# Side-chain recognition of DNA polymerase III subunits gamma and tau

The target is DNA polymerase III subunits gamma and tau from Alphaproteobacteria, possibly a single domain of that protein.

Target sequence: MRFSTKEDIEAPIEHVFASVTDFDGFERQALRRGAEVQRHDAYGKPGIGSEWNLKFKFRGRMREVYARMTEFEAPNGFVTATEAGGLEGDVALELVALSPRRTRMQVSVDLKARTLAGRLLVQSLKFARGNLNKRFANRTWQFAQDVERKYKESA

Starting minibinder: MTKVEKVFEMFANFFANDFDEDSLDKILDLIDKHLEETDDEDEREVLNDMNSILTFYIFFDEFFPEQ

Predicted complex (target, then binder):
């Protein structure tokens, strides 16, 4: 099952790419929210082979998410392979320069389950595709607005 | 309707409607309870897969919140 959303950002592609790859910043925010985050960079910096293990508590229950960078091409985007238990998801972020000061960001998620039961459960979410995509697009839009604001404040 | 089928119905309704937090809490509690009670491998697989999907949703909702 695949979701995607697109946002146009009034900023150069290099600025947008730096924003979406600010993994130290994302990790600091996760730590502020009480999560445990471990990163290992196979080559000493974020890129292919970087891995994350994120553990967080929700309503007294520990949850764990694992991610690995499988594609990384500055300034055009990246792909992470993520998993939580038996559910896997590829998260792809793609950037396209529409003009020197305007960038299109597309974020896609492809959910896959390893089991037959899990595949049927993911299929049942097709009723909710519009609902899920709307929530996803709203959060992506808010992130895009923040990226644009920070560019304008720094220019 | 089995216990697991009832939780699945609640799970599907959660995503189809309004992501109601009280419903999420009830679903998580029922998954935990039924995992403690059942030895049926098929039931356990469904419960664990619902848990995995919910973990992905909770991760997204917690770490990319509305501002």
């Amino acid at each position: 099952m695949r979701f995607s959303t697109k946002e146009d950002i009034e900023a150069p592609i290099e600025h947008v790419f730096a924003s979406v790859t600010d993994f130290d910043g994302f990790e600091r925010q996760a730590l502020r929210r009480g999560a445990e985050v471990q990163r290992h960079d196979a080559y000493g910096k974020p890129g292919i082979g970087s891995e994350w293990n994120l553990k967080f508590k929700f309503r007294g229950r520990m949850r764990e998410v694992y991610a690995r960078m499988t594609e990384f091409e500055a300034p055009n985007g990246f792909v992470t392979a993520t998993e939580a238990g038996g559910l896997e998801g590829d998260v792809a972020l793609e950037l396209v320069a529409l003009s020197p000061r305007r960038t299109r960001m597309q974020v896609s998620v492809d959910l896959k389950a390893r089991t037959l039961a899990g595949r049927l459960l993911v299929q049942s979410l097709k009723f909710a595709r519009g609902n899920l995509n709307k929530r996803f697009a709203n959060r992506t839009w808010q992130f895009a607005q923040d990226v644009e604001r920070k560019y304008k404040e720094s220019a | 309707m089995t216990k697991v089928e009832k939780v699945f119905e609640m799970f599907a309704n959660f995503f189809a409607n309004d992501f109601d937090e009280d419903s999420l809490d009830k679903i998580l509690d029922l998954i935990d309870k039924h995992l403690e009670e059942t030895d049926d491998e098929d039931e356990r697989e469904v419960l664990n897969d619902m848990n995995s999907i919910l973990t992905f949703y909770i991760f997204f909702d917690e770490f990319f919140p509305e501002q």

All structures and binding effects here are computed predictions, not experimental measurements.

## Trial 1

For the p.Phe19Ile, p.Phe59Leu, p.Phe64Met and p.Glu66Ser variant, predicted affinity declines relative to the parent, here the starting design. In the binder's first loop, Ile19 keeps target Arg135 but loses Asn131 and Leu132. Leu59, in helix 3, retains its partners, while Met64 and Ser66 give up hydrogen bonds to target Arg139 and Asn138, respectively. These losses may together explain the decline, and the parent stays.

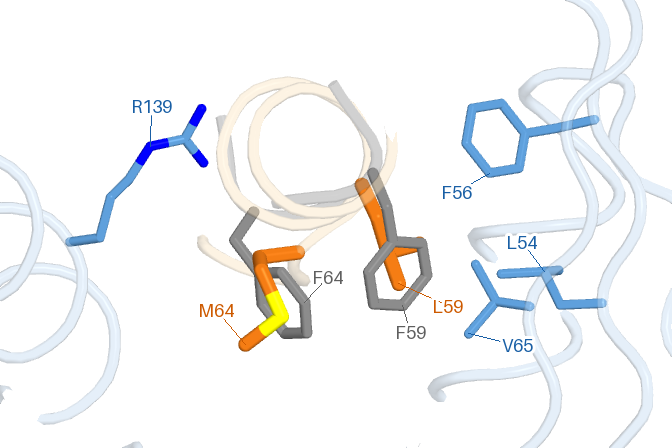
The p.Phe59Leu and p.Phe64Met sites with target Leu54, Phe56, Val65 and Arg139, showing old side chains in gray, new ones in orange and target residues in blue. These views use one predicted model apiece and draw its polar contacts as dashes; only those that persist from model to model count as bonds in the text.

## Trial 2

Combining p.Asp18Asn, p.Thr55Glu, p.Ile58Pro and p.Phe63Tyr yields a binder predicted to grip far less firmly than the parent. It cannot be placed reliably on the target, so its contacts are unknown. In the parent, which is kept, Ile58 rests against target Phe56 and Phe58. Proline there could both remove that fit and disrupt helix 3, though no single mutation can be blamed.

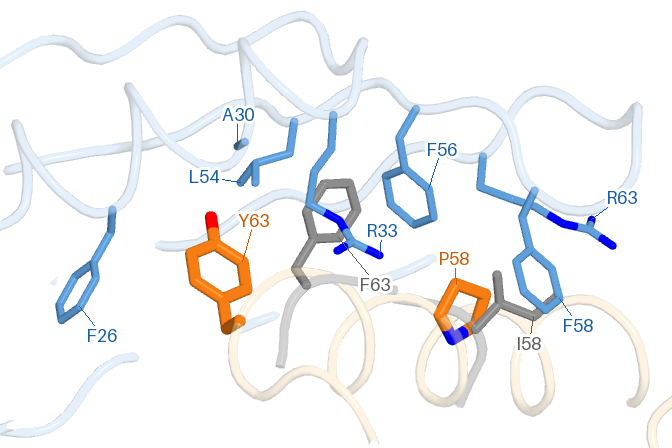
The p.Phe63Tyr and p.Ile58Pro sites with target Arg33, Leu54, Phe56 and Phe58.

## Trial 3

The p.Leu28Asp, p.Asn51Tyr, p.Ser52Phe and p.Pro65Tyr variant probably binds worse, by prediction. Asp28, in helix 2, trades contact with target Phe58 for a salt bridge to Arg63. Phe52 gains packing but loses serine's hydrogen bonds to the target backbone at Ala84 and Gly86. Tyr51 bonds to the backbone of target Met62, and Tyr65 to target Asp146. The new contacts apparently fail to repay the old, and none of the mutations is kept.

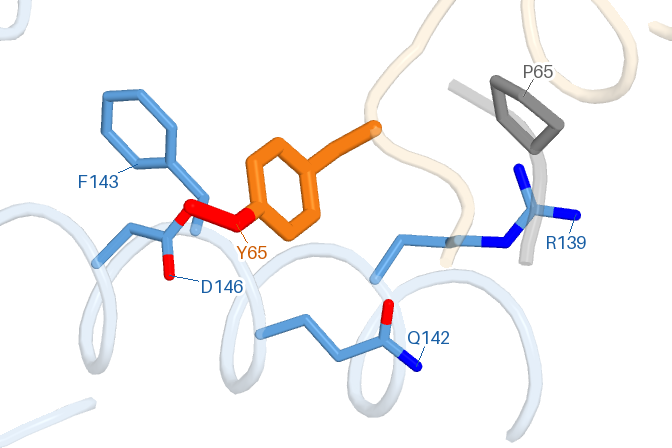
The p.Pro65Tyr site with target Gln142, Phe143 and Asp146, the old binder overlaid on the new pose.

## Trial 4

For the p.Phe15Asn, p.Phe19Trp and p.Phe59Leu variant, computed affinity falls steeply. Binder Phe15 and Phe19 cover a target patch including Leu125 and Leu132, but neither replacement makes lasting contact. Leu59 holds only target Phe56, and the binding pose shifts. Asparagine is plausibly too polar for the leucine patch, and tryptophan too bulky for its site. The parent is retained.

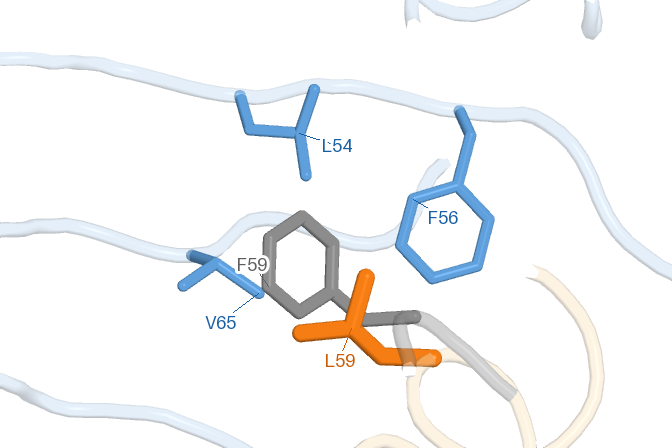
The p.Phe59Leu site with target Leu54, Phe56 and Val65.

## Trial 5

Introducing p.Glu21Ser, p.Leu28Phe and p.Glu66Lys yields a binder expected to hold the target less firmly. Phe28 still meets target Phe58, but Ser21 forfeits the salt bridge to target Arg59. Near the binder's C terminus, Lys66 brings a positive charge close to target Arg33 and Arg139. Less attraction and more repulsion offer a likely explanation, and the parent stands.

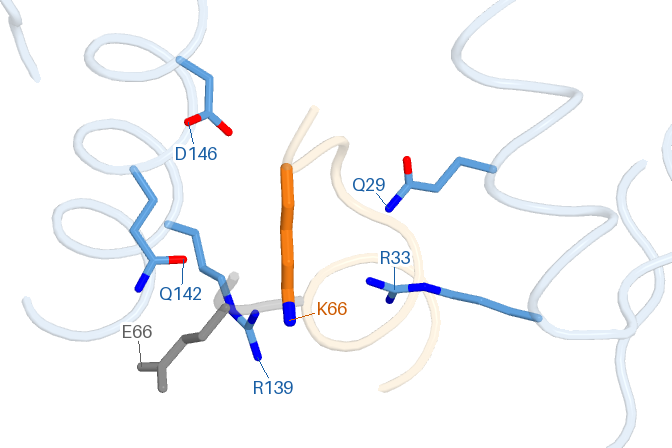
The p.Glu66Lys site with target Arg33 and Arg139, the old binder overlaid on the new pose.

## Trial 6

The p.Phe11Arg, p.Asp29Ser and p.Thr55Ser variant is predicted to bind much worse and is set aside. No dependable binding arrangement emerges. In the parent, Phe11 of helix 1 lies against target Leu125, Asp29 pairs with target Arg61, and Thr55 contacts target Arg63 and Ala84. Arginine seems ill suited to a nonpolar contact, but the three effects cannot be separated.

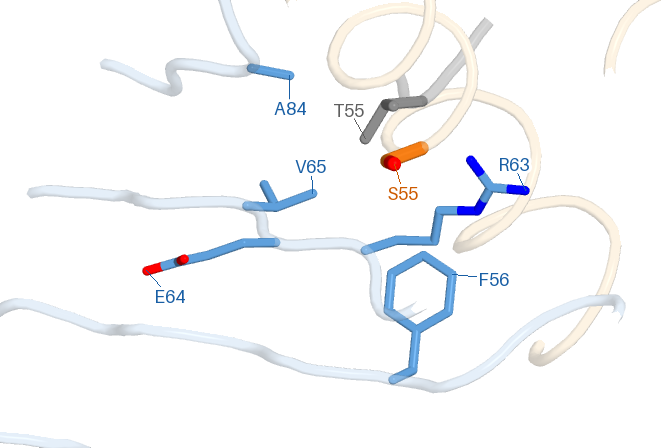
The p.Thr55Ser site with target Phe56, Arg63 and Ala84.

## Trial 7

For the p.Ala12Met, p.Asn17Gly and p.Glu62Lys variant, predicted affinity improves. Where Ala12 made no consistent contact, Met12 reaches from helix 1 to target Ser124, Leu125 and Phe127, plausibly enlarging the buried surface. Gly17 preserves the backbone hydrogen bond to target Asn131, which needs no side chain. Lys62 lies along target Arg33 and Phe56, whereas glutamate met Phe58. All three mutations pass into the new parent.

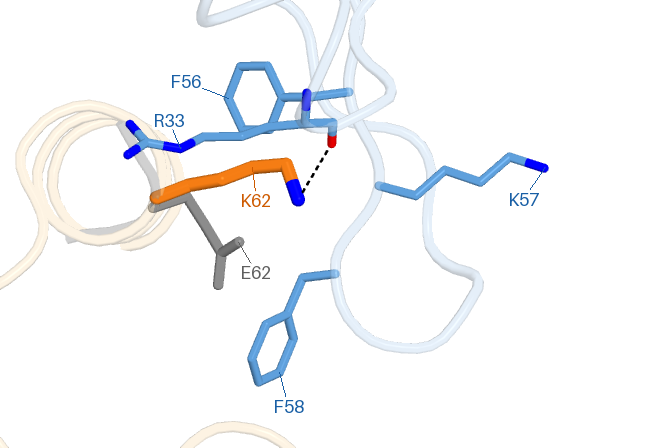
The p.Glu62Lys site with target Arg33, Phe56 and Phe58.

## Trial 8

Together, p.Glu21Asp, p.Ser52Glu and p.Phe64Ile yield a binder modelled to grip far less firmly. The shorter Asp21 loses target Phe58 and Arg59, and the salt bridges from binder Asp22 and Asp29 also disappear. Glu52 keeps a hydrogen bond to the backbone of target Gly86, and Ile64 keeps its backbone bond to target Arg139. The contacts do not clearly account for so large a drop. The parent is unchanged.

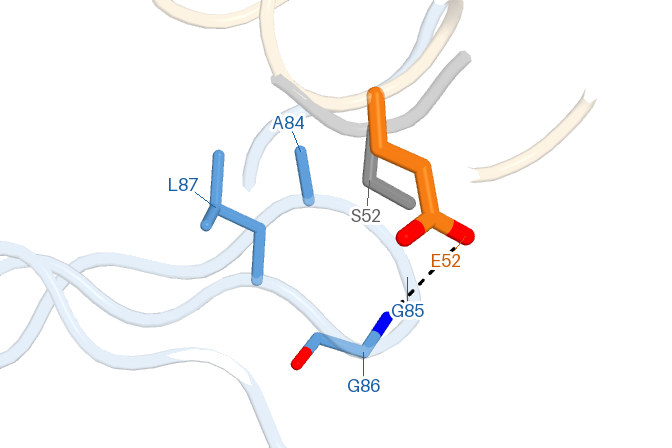
The p.Ser52Glu site with target Ala84, Gly85 and Gly86.

## Trial 9

The p.Thr55Gln, p.Tyr57Phe and p.Asp61Glu variant probably binds far worse, according to the prediction. All three sites lie in helix 3. Gln55 exchanges the hydrogen bond to target Arg63 for one to the backbone of Glu64. Phe57 lacks the hydroxyl that bonded to target Arg135, while Glu61 still pairs with target Arg135 and Arg139. The lost hydrogen bonds are plausible causes, and the parent remains.

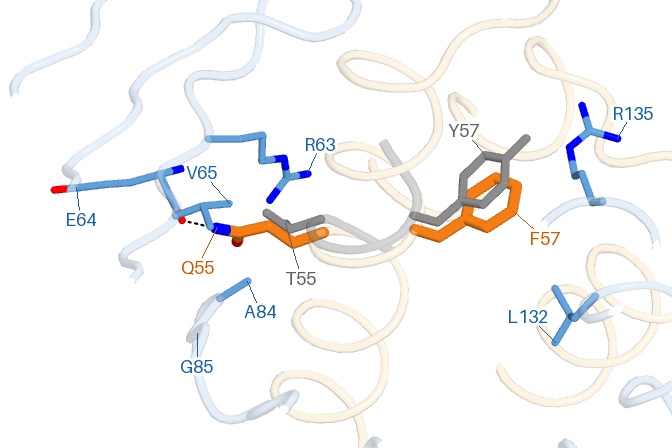
The p.Thr55Gln and p.Tyr57Phe sites with target Arg63, Glu64, Ala84 and Arg135.

## Trial 10

For the p.Phe8Tyr, p.Asp25Ala and p.Asn51Asp variant, computed affinity holds roughly steady. Tyr8 stays against target Leu121 and adds a hydrogen bond to Ser124. Ala25 surrenders salt bridges to target Arg59 and Arg61, while Asp51 turns a hydrogen bond with target Arg63 into a salt bridge. Gains and losses may cancel, or each may be small. The parent is kept.

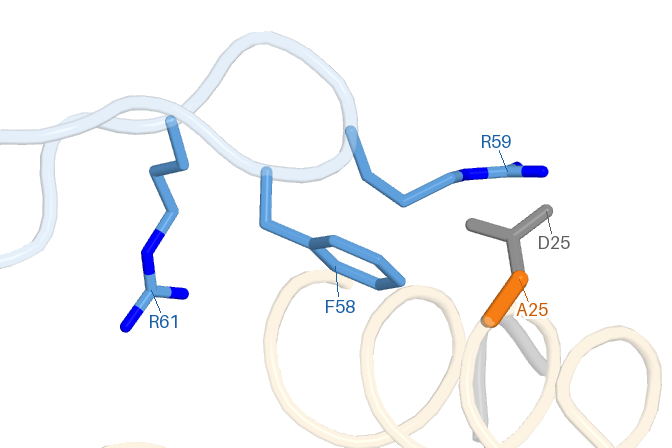
The p.Asp25Ala site with target Phe58, Arg59 and Arg61.

## Trial 11

Making p.Met12Ala, p.Asn51Ala and p.Phe59Ile yields a binder with a far weaker predicted grip. The return to Ala12 removes methionine's contacts with the target helix, and Ala51 cannot hydrogen-bond to target Arg63. Ile59 still meets target Phe56 and Val65, but binder Phe15, Gly17 and Thr55 lose hydrogen bonds. The result fits a useful role for Met12 without isolating it, and the parent stays.

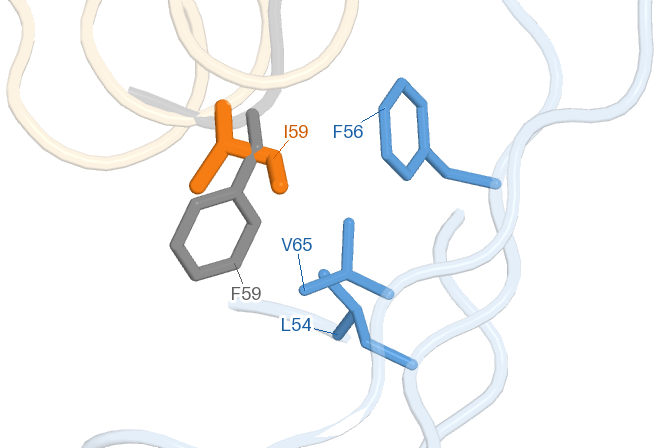
The p.Phe59Ile site with target Leu54, Phe56 and Val65.

## Trial 12

The p.Ala16Val, p.Met50Gln and p.Thr55Ala variant is expected to bind worse and is not carried forward. Val16 meets target Ala128 in place of Phe127, and Gln50 sets a polar group against nonpolar target Leu121. Ala55 loses both the hydrogen bond to target Arg63 and contact with Ala84. Threonine may suit this site because it offers a hydroxyl and a methyl group on a compact side chain.

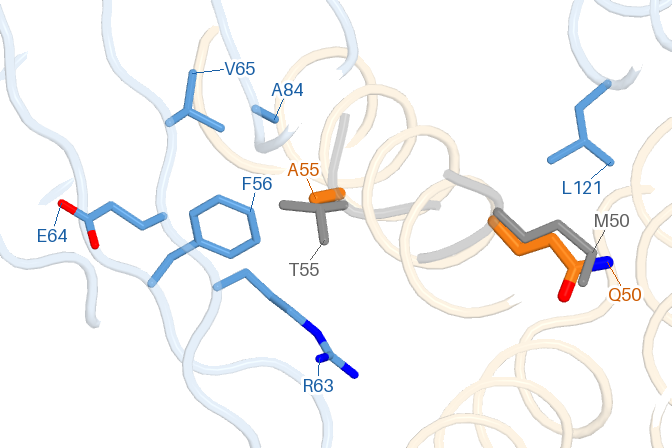
The p.Thr55Ala and p.Met50Gln sites with target Arg63, Ala84 and Leu121.

## Trial 13

For the p.Asp49Gly, p.Phe56Met, p.Pro65Phe and p.Gln67Asn variant, predicted affinity rises. Flexible Met56 keeps target Thr82 and Leu87, leaves Leu111 and adds Glu83 and Glu88. At the end of helix 3, Phe65 settles against target Phe136, Arg139 and Thr140, whereas proline met Arg33. Gly49 and Asn67 give up hydrogen bonds and make only glancing contact. The new packing may outweigh those losses, and this variant becomes the parent.

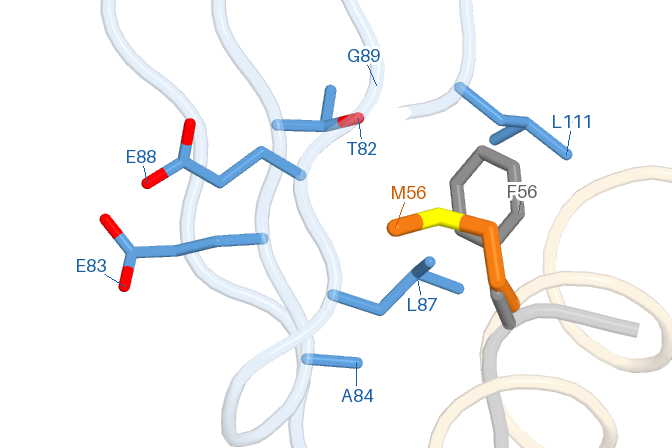
The p.Phe56Met site with target Thr82, Glu83, Leu87, Glu88 and Leu111.

## Trial 14

Adding p.Asp32Gln, p.Glu45Ser and p.Ile58Leu yields a binder predicted to grip about as firmly as the parent. Gln32 loses the salt bridge to target Arg61, and binder position 45 is marginal before and after. Leu58 meets target Phe56 and Phe58 just as isoleucine does, suggesting that either aliphatic shape serves. The parent carries on.

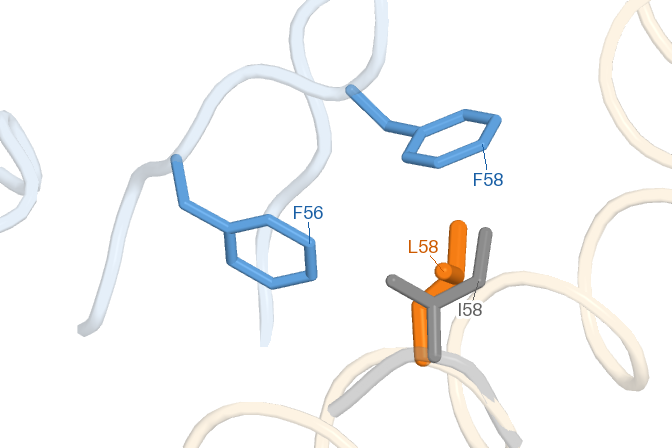
The p.Ile58Leu site with target Phe56 and Phe58.

## Trial 15

The p.Asp29Glu, p.Phe63Leu and p.Phe64Tyr variant probably binds about equally, as modelled. Glu29 drops the salt bridge to target Arg61. Leu63 keeps target Arg33 and Phe56 but not Ala30 or Leu54, while Tyr64 makes fuller contact with target Phe26. As in trial 14, an ion pair with target Arg61 goes at no evident net cost, perhaps because nearby acids can share the role. The parent is retained.

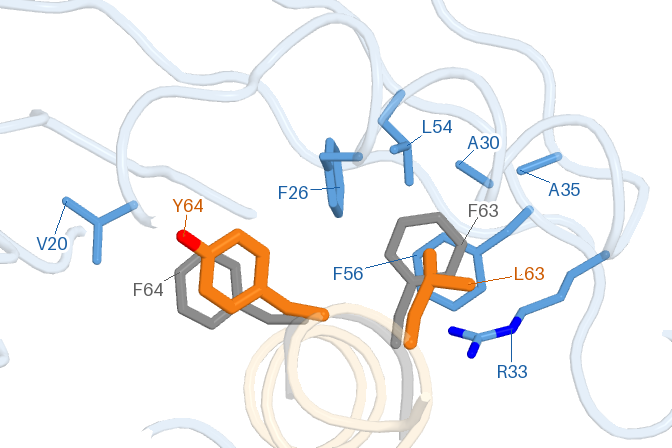
The p.Phe63Leu and p.Phe64Tyr sites with target Phe26, Ala30, Arg33, Leu54 and Phe56.

## Trial 16

For the p.Glu21Asp, p.Ser52Glu and p.Asn67Gln variant, computed affinity improves. Asp21 keeps target Phe58 but loses Arg59. Glu52 lies along target Ala84 and Gly85 and bonds to the backbone of Gly86. The restored Gln67 reaches target Phe143, and binder Glu45 re-engages target Thr115 and Ala117. The first two mutations also appeared in trial 8, so the steep drop there probably reflects p.Phe64Ile or the different parent. All three enter the new parent.

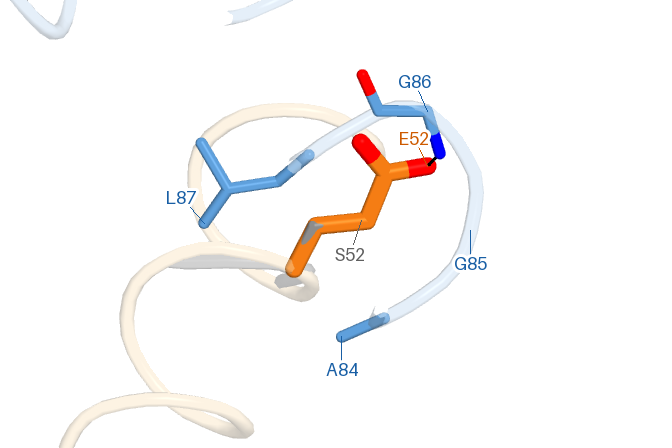
The p.Ser52Glu site with target Ala84, Gly85, Gly86 and Leu87.

## Trial 17

Applying p.Phe8Leu, p.Phe59Leu and p.Phe60Leu yields a binder expected to grip less firmly. Leu8 only grazes target Leu121, and Leu60 no longer reaches target Val91. Leu59 retains target Phe56 and Val65 but loses Phe26, Leu54 and Thr82. Leucine preserves hydrophobicity yet seems too small to replace these rings collectively. The parent stays.

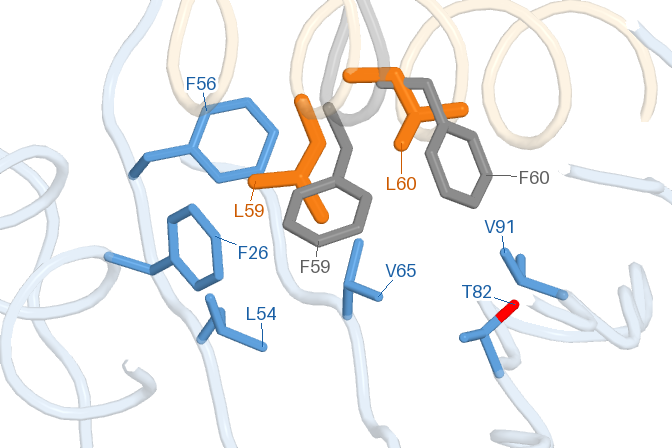
The p.Phe59Leu and p.Phe60Leu sites with target Phe26, Leu54, Phe56, Val65, Thr82 and Val91.

## The final design

The best design comes from trial 16. It has a confidently modelled interface and is predicted to bind far better than the starting design. It carries p.Ala12Met, p.Asn17Gly, p.Glu21Asp, p.Asp49Gly, p.Ser52Glu, p.Phe56Met, p.Glu62Lys and p.Pro65Phe.

Final sequence: MTKVEKVFEMFMNFFAGDFDDDSLDKILDLIDKHLEETDDEDEREVLNGMNEILTMYIFFDKFFFEQ

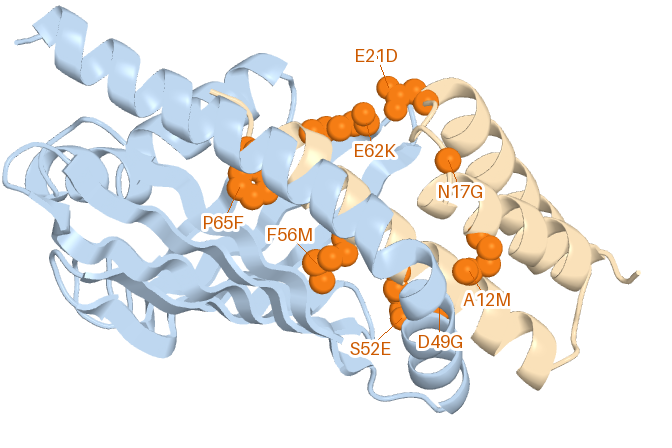
The final complex, with the target pale blue, the binder pale orange and side chains that differ from the start shown as orange spheres.

## What this target wants from a binder

Because every trial combines mutations, preferences at single positions remain inferences.

The predictions favor broad hydrophobic coverage. Binder Phe8, Phe11, Met12, Phe15 and Phe19 cover the target's helical surface from Leu121 to Arg135, with tyrosine tolerated at position 8. On helix 3, isoleucine or leucine at 58 suits target Phe56 and Phe58, and methionine at 56 suits the strands around target Thr82 and Leu87. Binder Phe59 spans target Phe26, Leu54, Phe56 and Val65, while binder Phe65 adds contact with target Phe136.

They also favor polar partners for the target's arginines: binder Thr55 and asparagine or aspartate at 51 for Arg63, and binder Tyr57 and an acid at 61 for Arg135. An acidic helix 2 complements target Arg59 and Arg61, although individual salt bridges there appear expendable.

The changes to avoid are those seen only in variants with weaker predicted binding: replacing binder Thr55, Phe59, Phe19 or Leu28, placing polar residues at 11 or 15, putting proline at 58, and putting lysine at 66, beside target Arg33 and Arg139.